Designing a helical minibinder against a Bacillales Fic family protein

A tryptophan sits beside an arginine at one end of a long, largely helical surface on the target, a Fic family protein from Bacillales. A 75-residue minibinder was placed along this surface and mutated, with each variant compared against the baseline, the best design so far. All structures and binding outcomes here are predictions from computer models, not measurements.

Target sequence: MLLYPSGGLAPELPIFFLSEELEKERFKYYSLLNRVRGIGKLEPDWRSWILFFLSCTERMAERQYDKLDQAEQLYESGLQSIEQPATQKVWGALFESPIATVNQIEKTTRLAPVTIRKSLKQLTELNMVFGDDRQRNRRYYHYDLIRIMSE

Starting binder: QRRSEELEEAYERLENILRKMDRKARTSGLSRYLRDFFREPADELEEALDSADDDDDEEDKAIARRAISFLKSFL

Modelled complex:
Amino acid sequence: MLLYPSGGLAPELPIFFLSEELEKERFKYYSLLNRVRGIGKLEPDWRSWILFFLSCTERMAERQYDKLDQAEQLYESGLQSIEQPATQKVWGALFESPIATVNQIEKTTRLAPVTIRKSLKQLTELNMVFGDDRQRNRRYYHYDLIRIMSE
Amino acid sequence: QRRSEELEEAYERLENILRKMDRKARTSGLSRYLRDFFREPADELEEALDSADDDDDEEDKAIARRAISFLKSFL
Repeated sequence: MLLYPSGGLAPELPIFFLSEELEKERFKYYSLLNRVRGIGKLEPDWRSWILFFLSCTERMAERQYDKLDQAEQLYESGLQSIEQPATQKVWGALFESPIATVNQIEKTTRLAPVTIRKSLKQLTELNMVFGDDRQRNRRYYHYDLIRIMSE
Repeated sequence: QRRSEELEEAYERLENILRKMDRKARTSGLSRYLRDFFREPADELEEALDSADDDDDEEDKAIARRAISFLKSFL
């Protein structure tokens, strides 16, 4: 699952979260292409459309690469602050699910809940995750990753 | 000729960043994430190419075909 603690970005960033980011980029992508396709003009130059399309796709790819690179750097940087192997697994699980409960992390890591809660306390003390005010089903937020993927 | 150079350069820049993105996604296990990203542009180019008429420059169409083939290679 999240099996690259020393070698790179966790392999399974949440697909739902990434799909949501792709949808945001898709709107921007279509907006730019629609402008070339003649919003305000009836018959746009096909060559100009192709050039704009290639350039637009390039810029969107650069943004996605930058996000992936930043997430990878965040993951590796966090591992440098974490000594406990269990806490390293929990850190990786928060890349799969940037907003997660203990139950969700248990499914990802197969760690006992008591171990997960201890690890989340350690991560909270390091200011790497933030739990809400709930007494039950507390949600832990990985705001740095959410910010990277949302920009 | 200058026009053809501009499109070729744009294609080369796109090719470079897509290869980097694919490599990063492979090392992070996010290849499924990128299939949608490659599919949409490939579909758009195919649709545009199908709409092109005989008067449109064949060299530009060839660049579009190369881009389509390249994008699909990641699927």

The first variant was L14->Q/L30->I. In the binder's first helix, L14 rested on target T57 and E58, while L30, in the second, grazed target L68. Predicted binding was reduced. Q14 added target L54 and I30 settled against L68, but partly burying a polar amide may have cost more than those contacts returned.

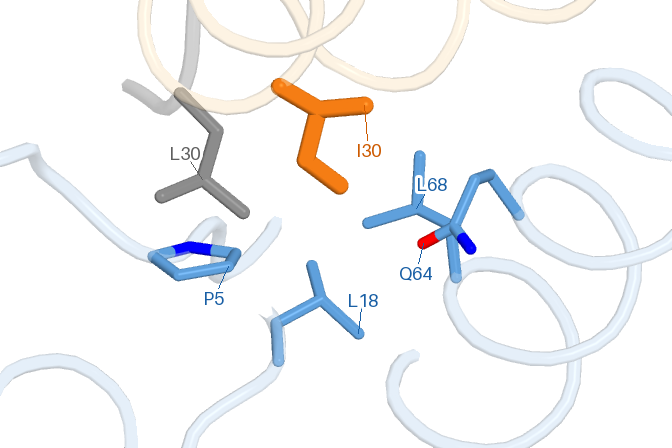
L30->I near target Q64 and L68, with the old side chain gray, the new one orange and target residues blue. The close-ups each come from a single predicted structure, whose polar contacts are dashed; a bond that most other predictions lack is treated as absent in the text.

M21->K/D56->E changed a methionine lying against target A61 and Y65 and a loop aspartate against target W46. The pair reduced predicted binding. The binder shifted, K21 kept only Y65, and E56 hardly reached W46. A charge may be unwelcome beside the nonpolar A61, though neither mutation was tested alone.

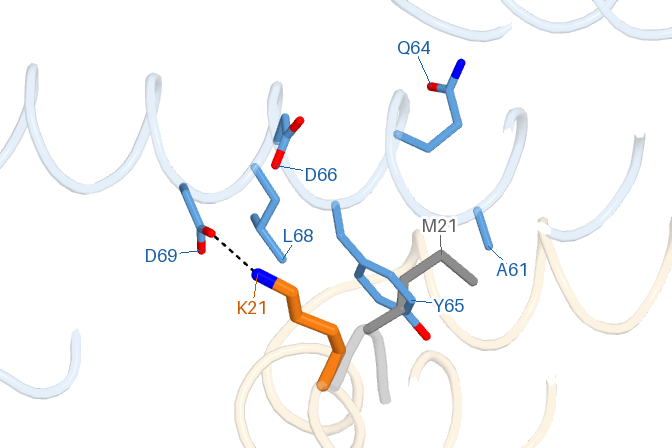
M21->K near target A61, Q64 and Y65.

A10->F enlarged a first-helix alanine that touched target L54. Predicted binding fell. The ring reached target L51, L54, S55 and E58, but the binder moved and its L7 left target I50, suggesting that the bulk disturbed neighboring packing.

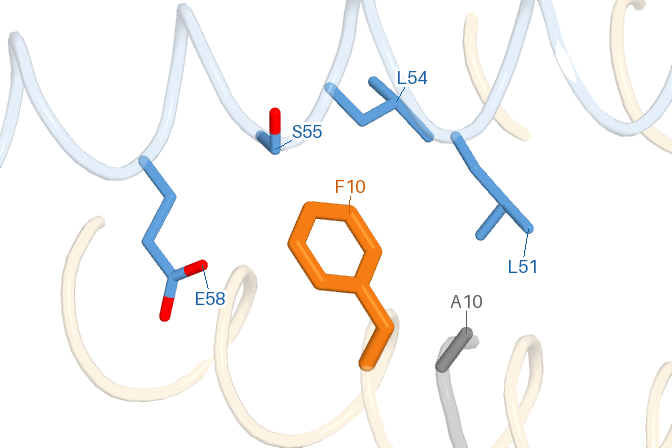
A10->F among target L51, L54, S55 and E58.

In the second helix, Y33->S/E40->L replaced a tyrosine resting on target L22 and a glutamate hydrogen-bonded to target Y30. Predicted binding was essentially unchanged. S33 only brushed target S19 and L22, while L40 leaned on Y30. Either the old contacts mattered little or the changes offset each other.

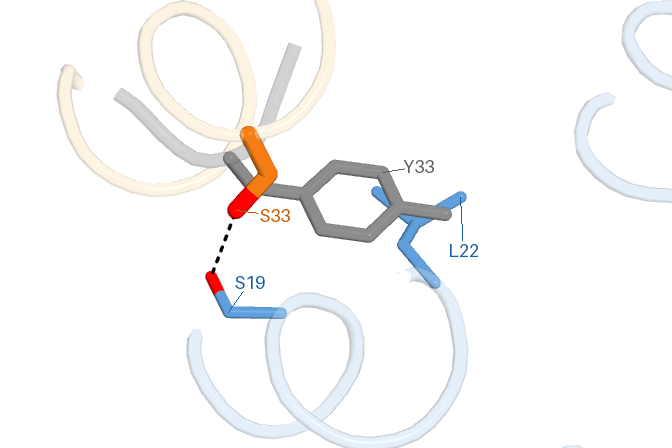
Y33->S beside target S19 and L22.

L14->E/R32->L altered the leucine on target T57 and E58, along with an arginine that skimmed target E12. Predicted binding was greatly reduced, and the binder could not be placed reliably. A plausible cause was a partly buried negative charge next to the acidic E58.

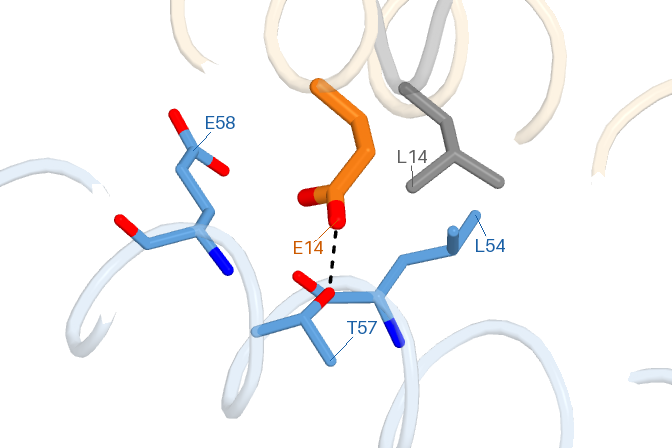
L14->E with target L54, T57 and E58.

L30->E made an acid of the leucine that grazed target L68. This left predicted binding about the same. E30 lay against target I15 and L68, perhaps with enough exposure to keep its charge in water.

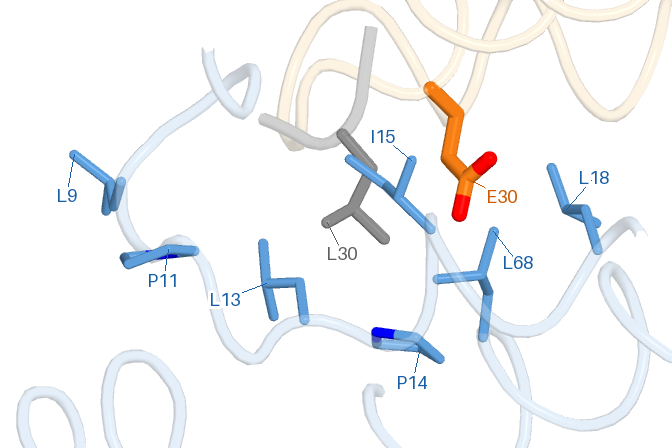
L30->E near target I15, L18 and L68.

With L14->M, the side chain on target T57 and E58 became a flexible methionine. Predicted binding held steady. M14 contacted target L54 and T57. Taken with the glutamine and glutamate variants, this suggested a preference for nonpolar side chains here.

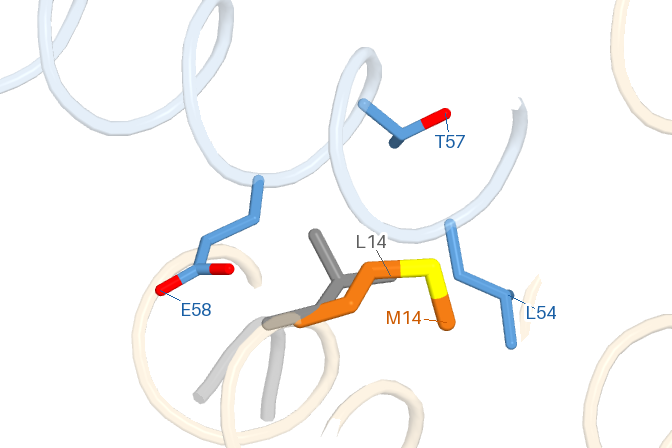
L14->M beside target L54, T57 and E58.

K20->V/E40->W replaced a lysine on target Y65 and the glutamate bonded to target Y30. The result was reduced predicted binding. V20 stayed on Y65, while W40 met target R26 and Y29 in a shifted pose. The large ring, or valine's poorer fit to a helix, could have been responsible.

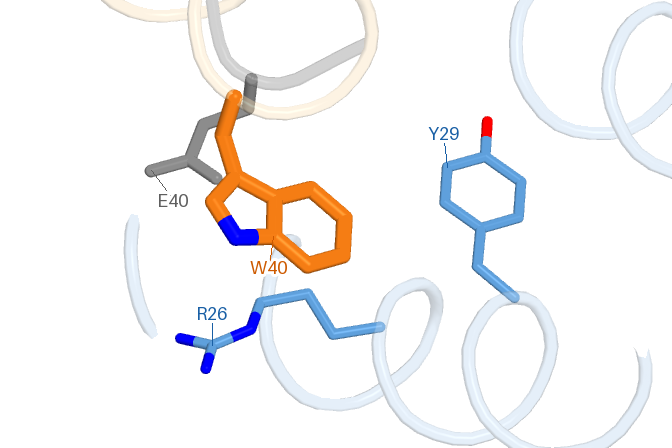
E40->W near target R26 and Y29.

G29->F/L30->I changed a loop glycine and the adjoining leucine, in faint contact with target P11 and L68 respectively. There was little change in predicted binding. F29 scarcely reached target Q64 and I30 had no stable partner, so although the binder moved, the added hydrophobic surface apparently went unused.

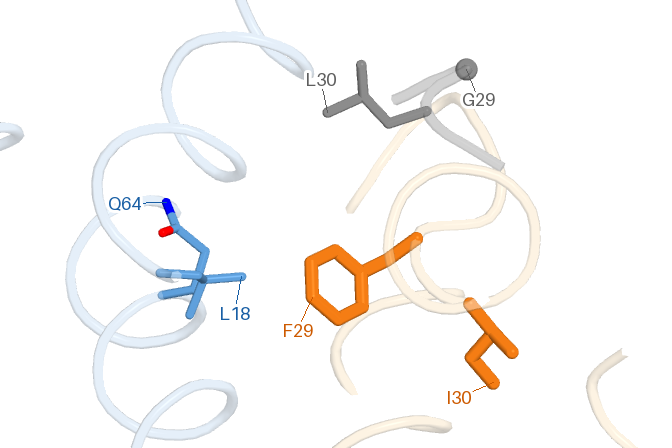
G29->F/L30->I with target L18 and Q64.

L30->F/E40->R again changed the leucine near target L68 and the hydrogen-bond partner of target Y30. Predicted binding stayed level. F30 rested on L68 and R40 on Y30, another hint that the hydrogen bond was dispensable.

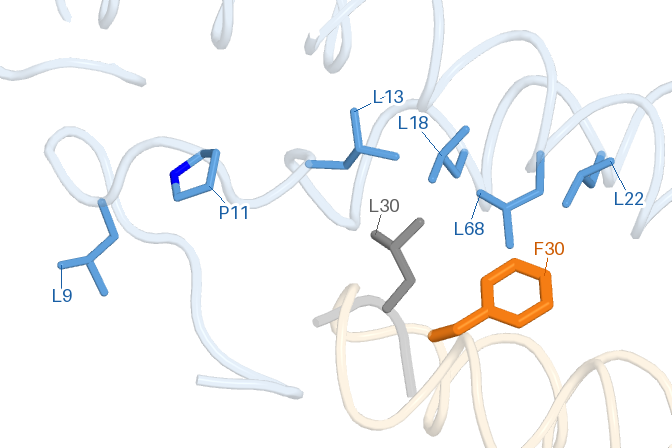
L30->F near target L18, L22 and L68.

M21->H/L45->K replaced the methionine on target A61 and Y65 and a second-helix leucine on target W49 and F53. Predicted binding dropped sharply, and no dependable pose emerged. Putting polar groups into two hydrophobic contacts probably explained it, though their shares could not be separated.

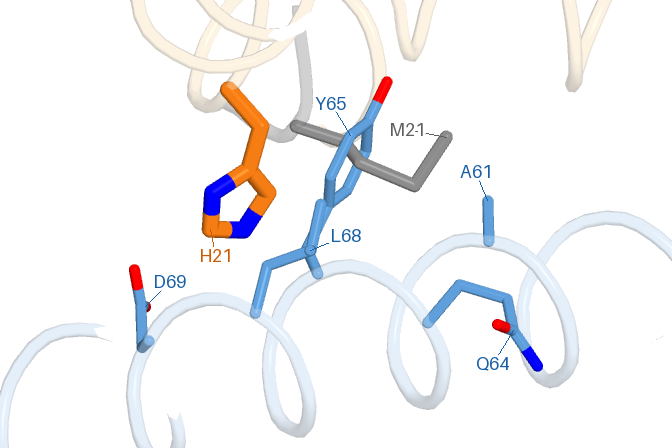
M21->H with target A61, Q64 and Y65.

L30->I/L49->P changed two leucines that lightly touched target L68 and W46 respectively. Predicted binding was reduced. I30 moved to target A71, E72 and Y75, and P49 met target V36 and W46, while binder F37 and P41 lost target M60 and F53 respectively. Proline, which lacks a backbone amide hydrogen, may have distorted the second helix.

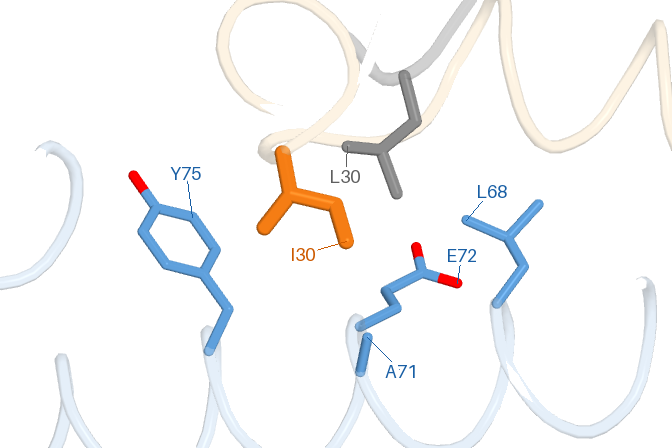
L30->I near target L68, A71, E72 and Y75.

R3->E reversed the charge of a first-helix arginine lying against the likewise positive target R47. Predicted binding improved, and this variant replaced the starting design as the baseline. The pose adjusted, and E3 formed a salt bridge with R47. As the only mutation it earned the credit, most likely by turning repulsion into attraction.

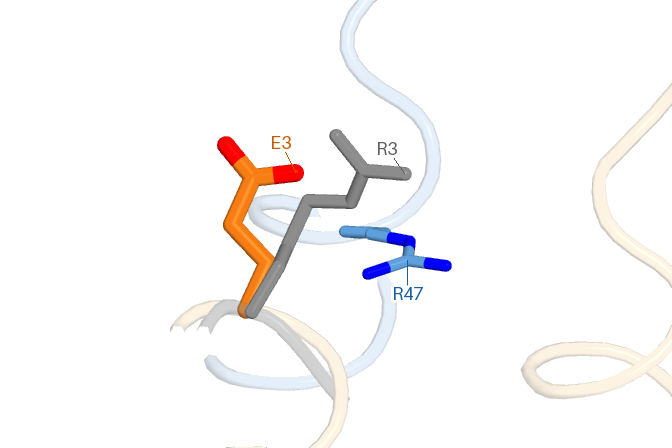
R3->E beside target R47.

On that baseline, F37->V shrank a second-helix ring spanning target M60, A61 and Q64. Predicted binding weakened. V37 retained only M60, so valine was probably too short to fill the space.

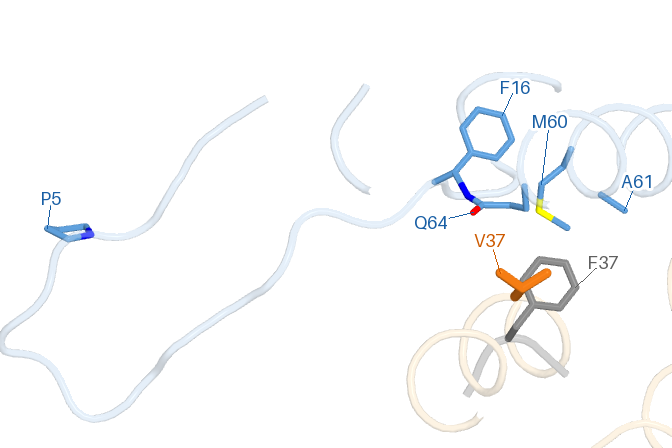
F37->V with target M60, A61 and Q64.

M21->V/S28->L changed the methionine, now on target A61 and Q64, and a serine at the end of the first helix that touched target E72. Together they improved predicted binding, and both joined the baseline. V21 contacted target A61, Q64 and Y65, and L28 covered target L68, A71 and E72. Unlike lysine or histidine, valine kept position 21 nonpolar, while leucine extended the packing; either could have helped.

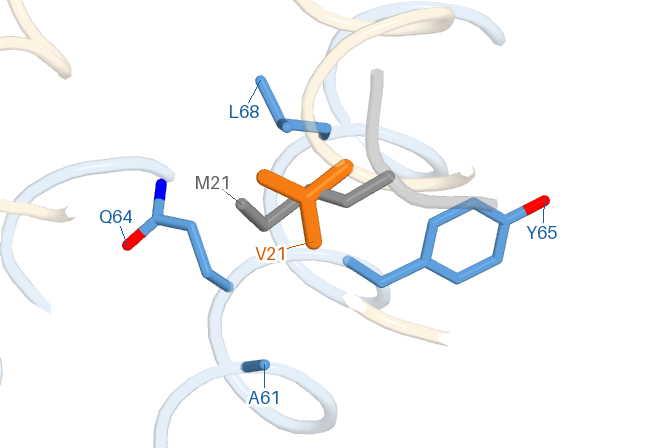
M21->V among target A61, Q64, Y65 and L68.

L30->M/E59->A replaced a leucine now just within reach of target L68, F95 and M149, plus a third-helix glutamate with no lasting target contact. Predicted binding was improved, and both mutations were carried forward. M30 nestled among target L68, F95, L145 and M149, and binder R32 gained a salt bridge to target E96. Methionine's reach plausibly suited this hydrophobic cluster, although A59, still without a partner, may have contributed indirectly.

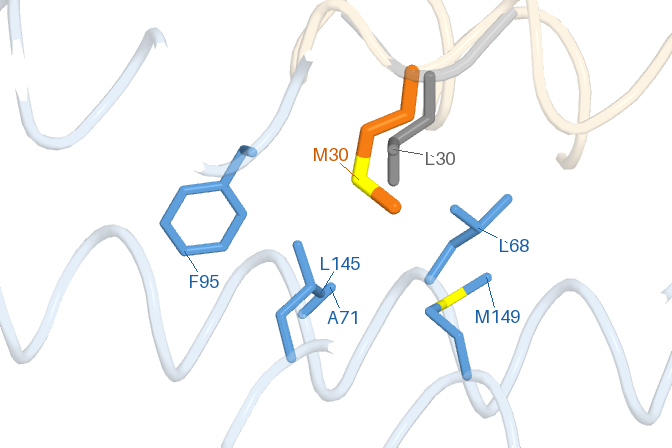
L30->M with target L68, F95, L145 and M149.

K24->Y/L28->F put two rings into the first helix. K24 had lain along target Y65, L68 and E72, forming salt bridges with D69 and E72, and L28 had touched target L68, A71, E72 and Y75. Predicted binding was greatly reduced. Y24 kept the packing but had only a hydrogen bond to E72 in place of the bridges. F28 met target L68, A71 and F95, and binder M30 lost L68 and F95 as the pose shifted. Both lost charge pairing and crowding were plausible causes.

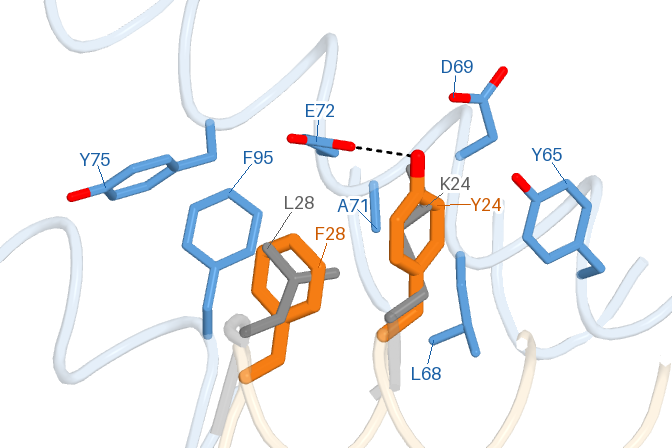
K24->Y/L28->F near target Y65, L68, D69, E72 and F95.

E15->D/L34->V shortened a glutamate with no regular target partner and a second-helix leucine on target Q64. Predicted binding declined. D15 remained unengaged, V34 merely brushed target L68, and the binder shifted, breaking the bridge from its R32 to target E96. Both new residues favor helices less than the old ones, which may have compounded the lost packing.

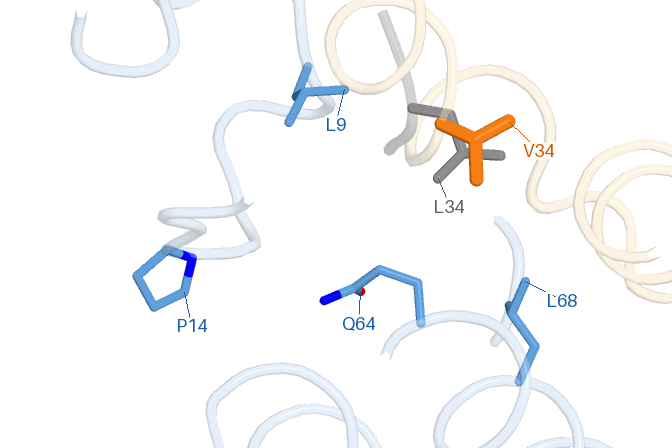
L34->V near target Q64 and L68.

The best design overall carried R3->E/M21->V/S28->L/L30->M/E59->A. Its predicted binding was greatly improved over the start, and its interface was modeled with confidence.

Final binder: QRESEELEEAYERLENILRKVDRKARTLGMSRYLRDFFREPADELEEALDSADDDDDEADKAIARRAISFLKSFL

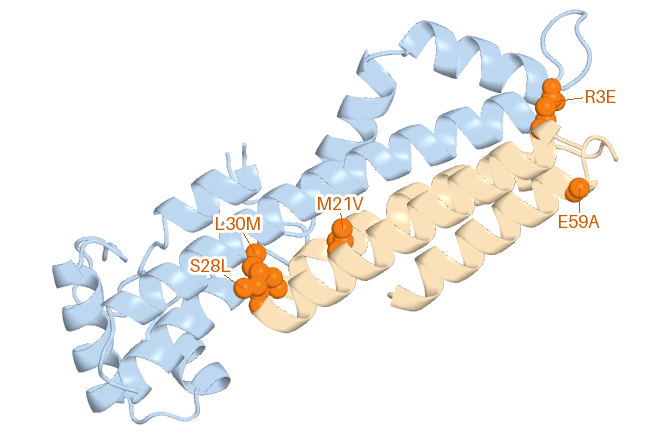
The whole final complex, with the target pale blue, the binder pale orange and side chains that differ from the start as orange spheres.

Overall, the predictions favored a long hydrophobic face with matching charges around it. Target R47 was best met by acids, at binder positions 3 and 60. The target's own acids paired with basic binder residues: E58 with R13, D69 and E72 with K24, and E96 with R32. For packing, the models favored leucine or methionine at binder position 14, a nonpolar residue such as valine at 21, phenylalanine at 37, and leucine at 28, 34 and 45, with methionine at 30 reaching the cluster around target F95. Several of these preferences rested on paired mutations and were therefore less certain.

The predictions argued against a positive charge facing target R47, polar residues at binder positions 14, 21 and 45, smaller side chains at 34 and 37, and proline at 49. They also disfavored bulky rings at 10, or at 24 and 28 together, where new contacts came at the expense of existing ones.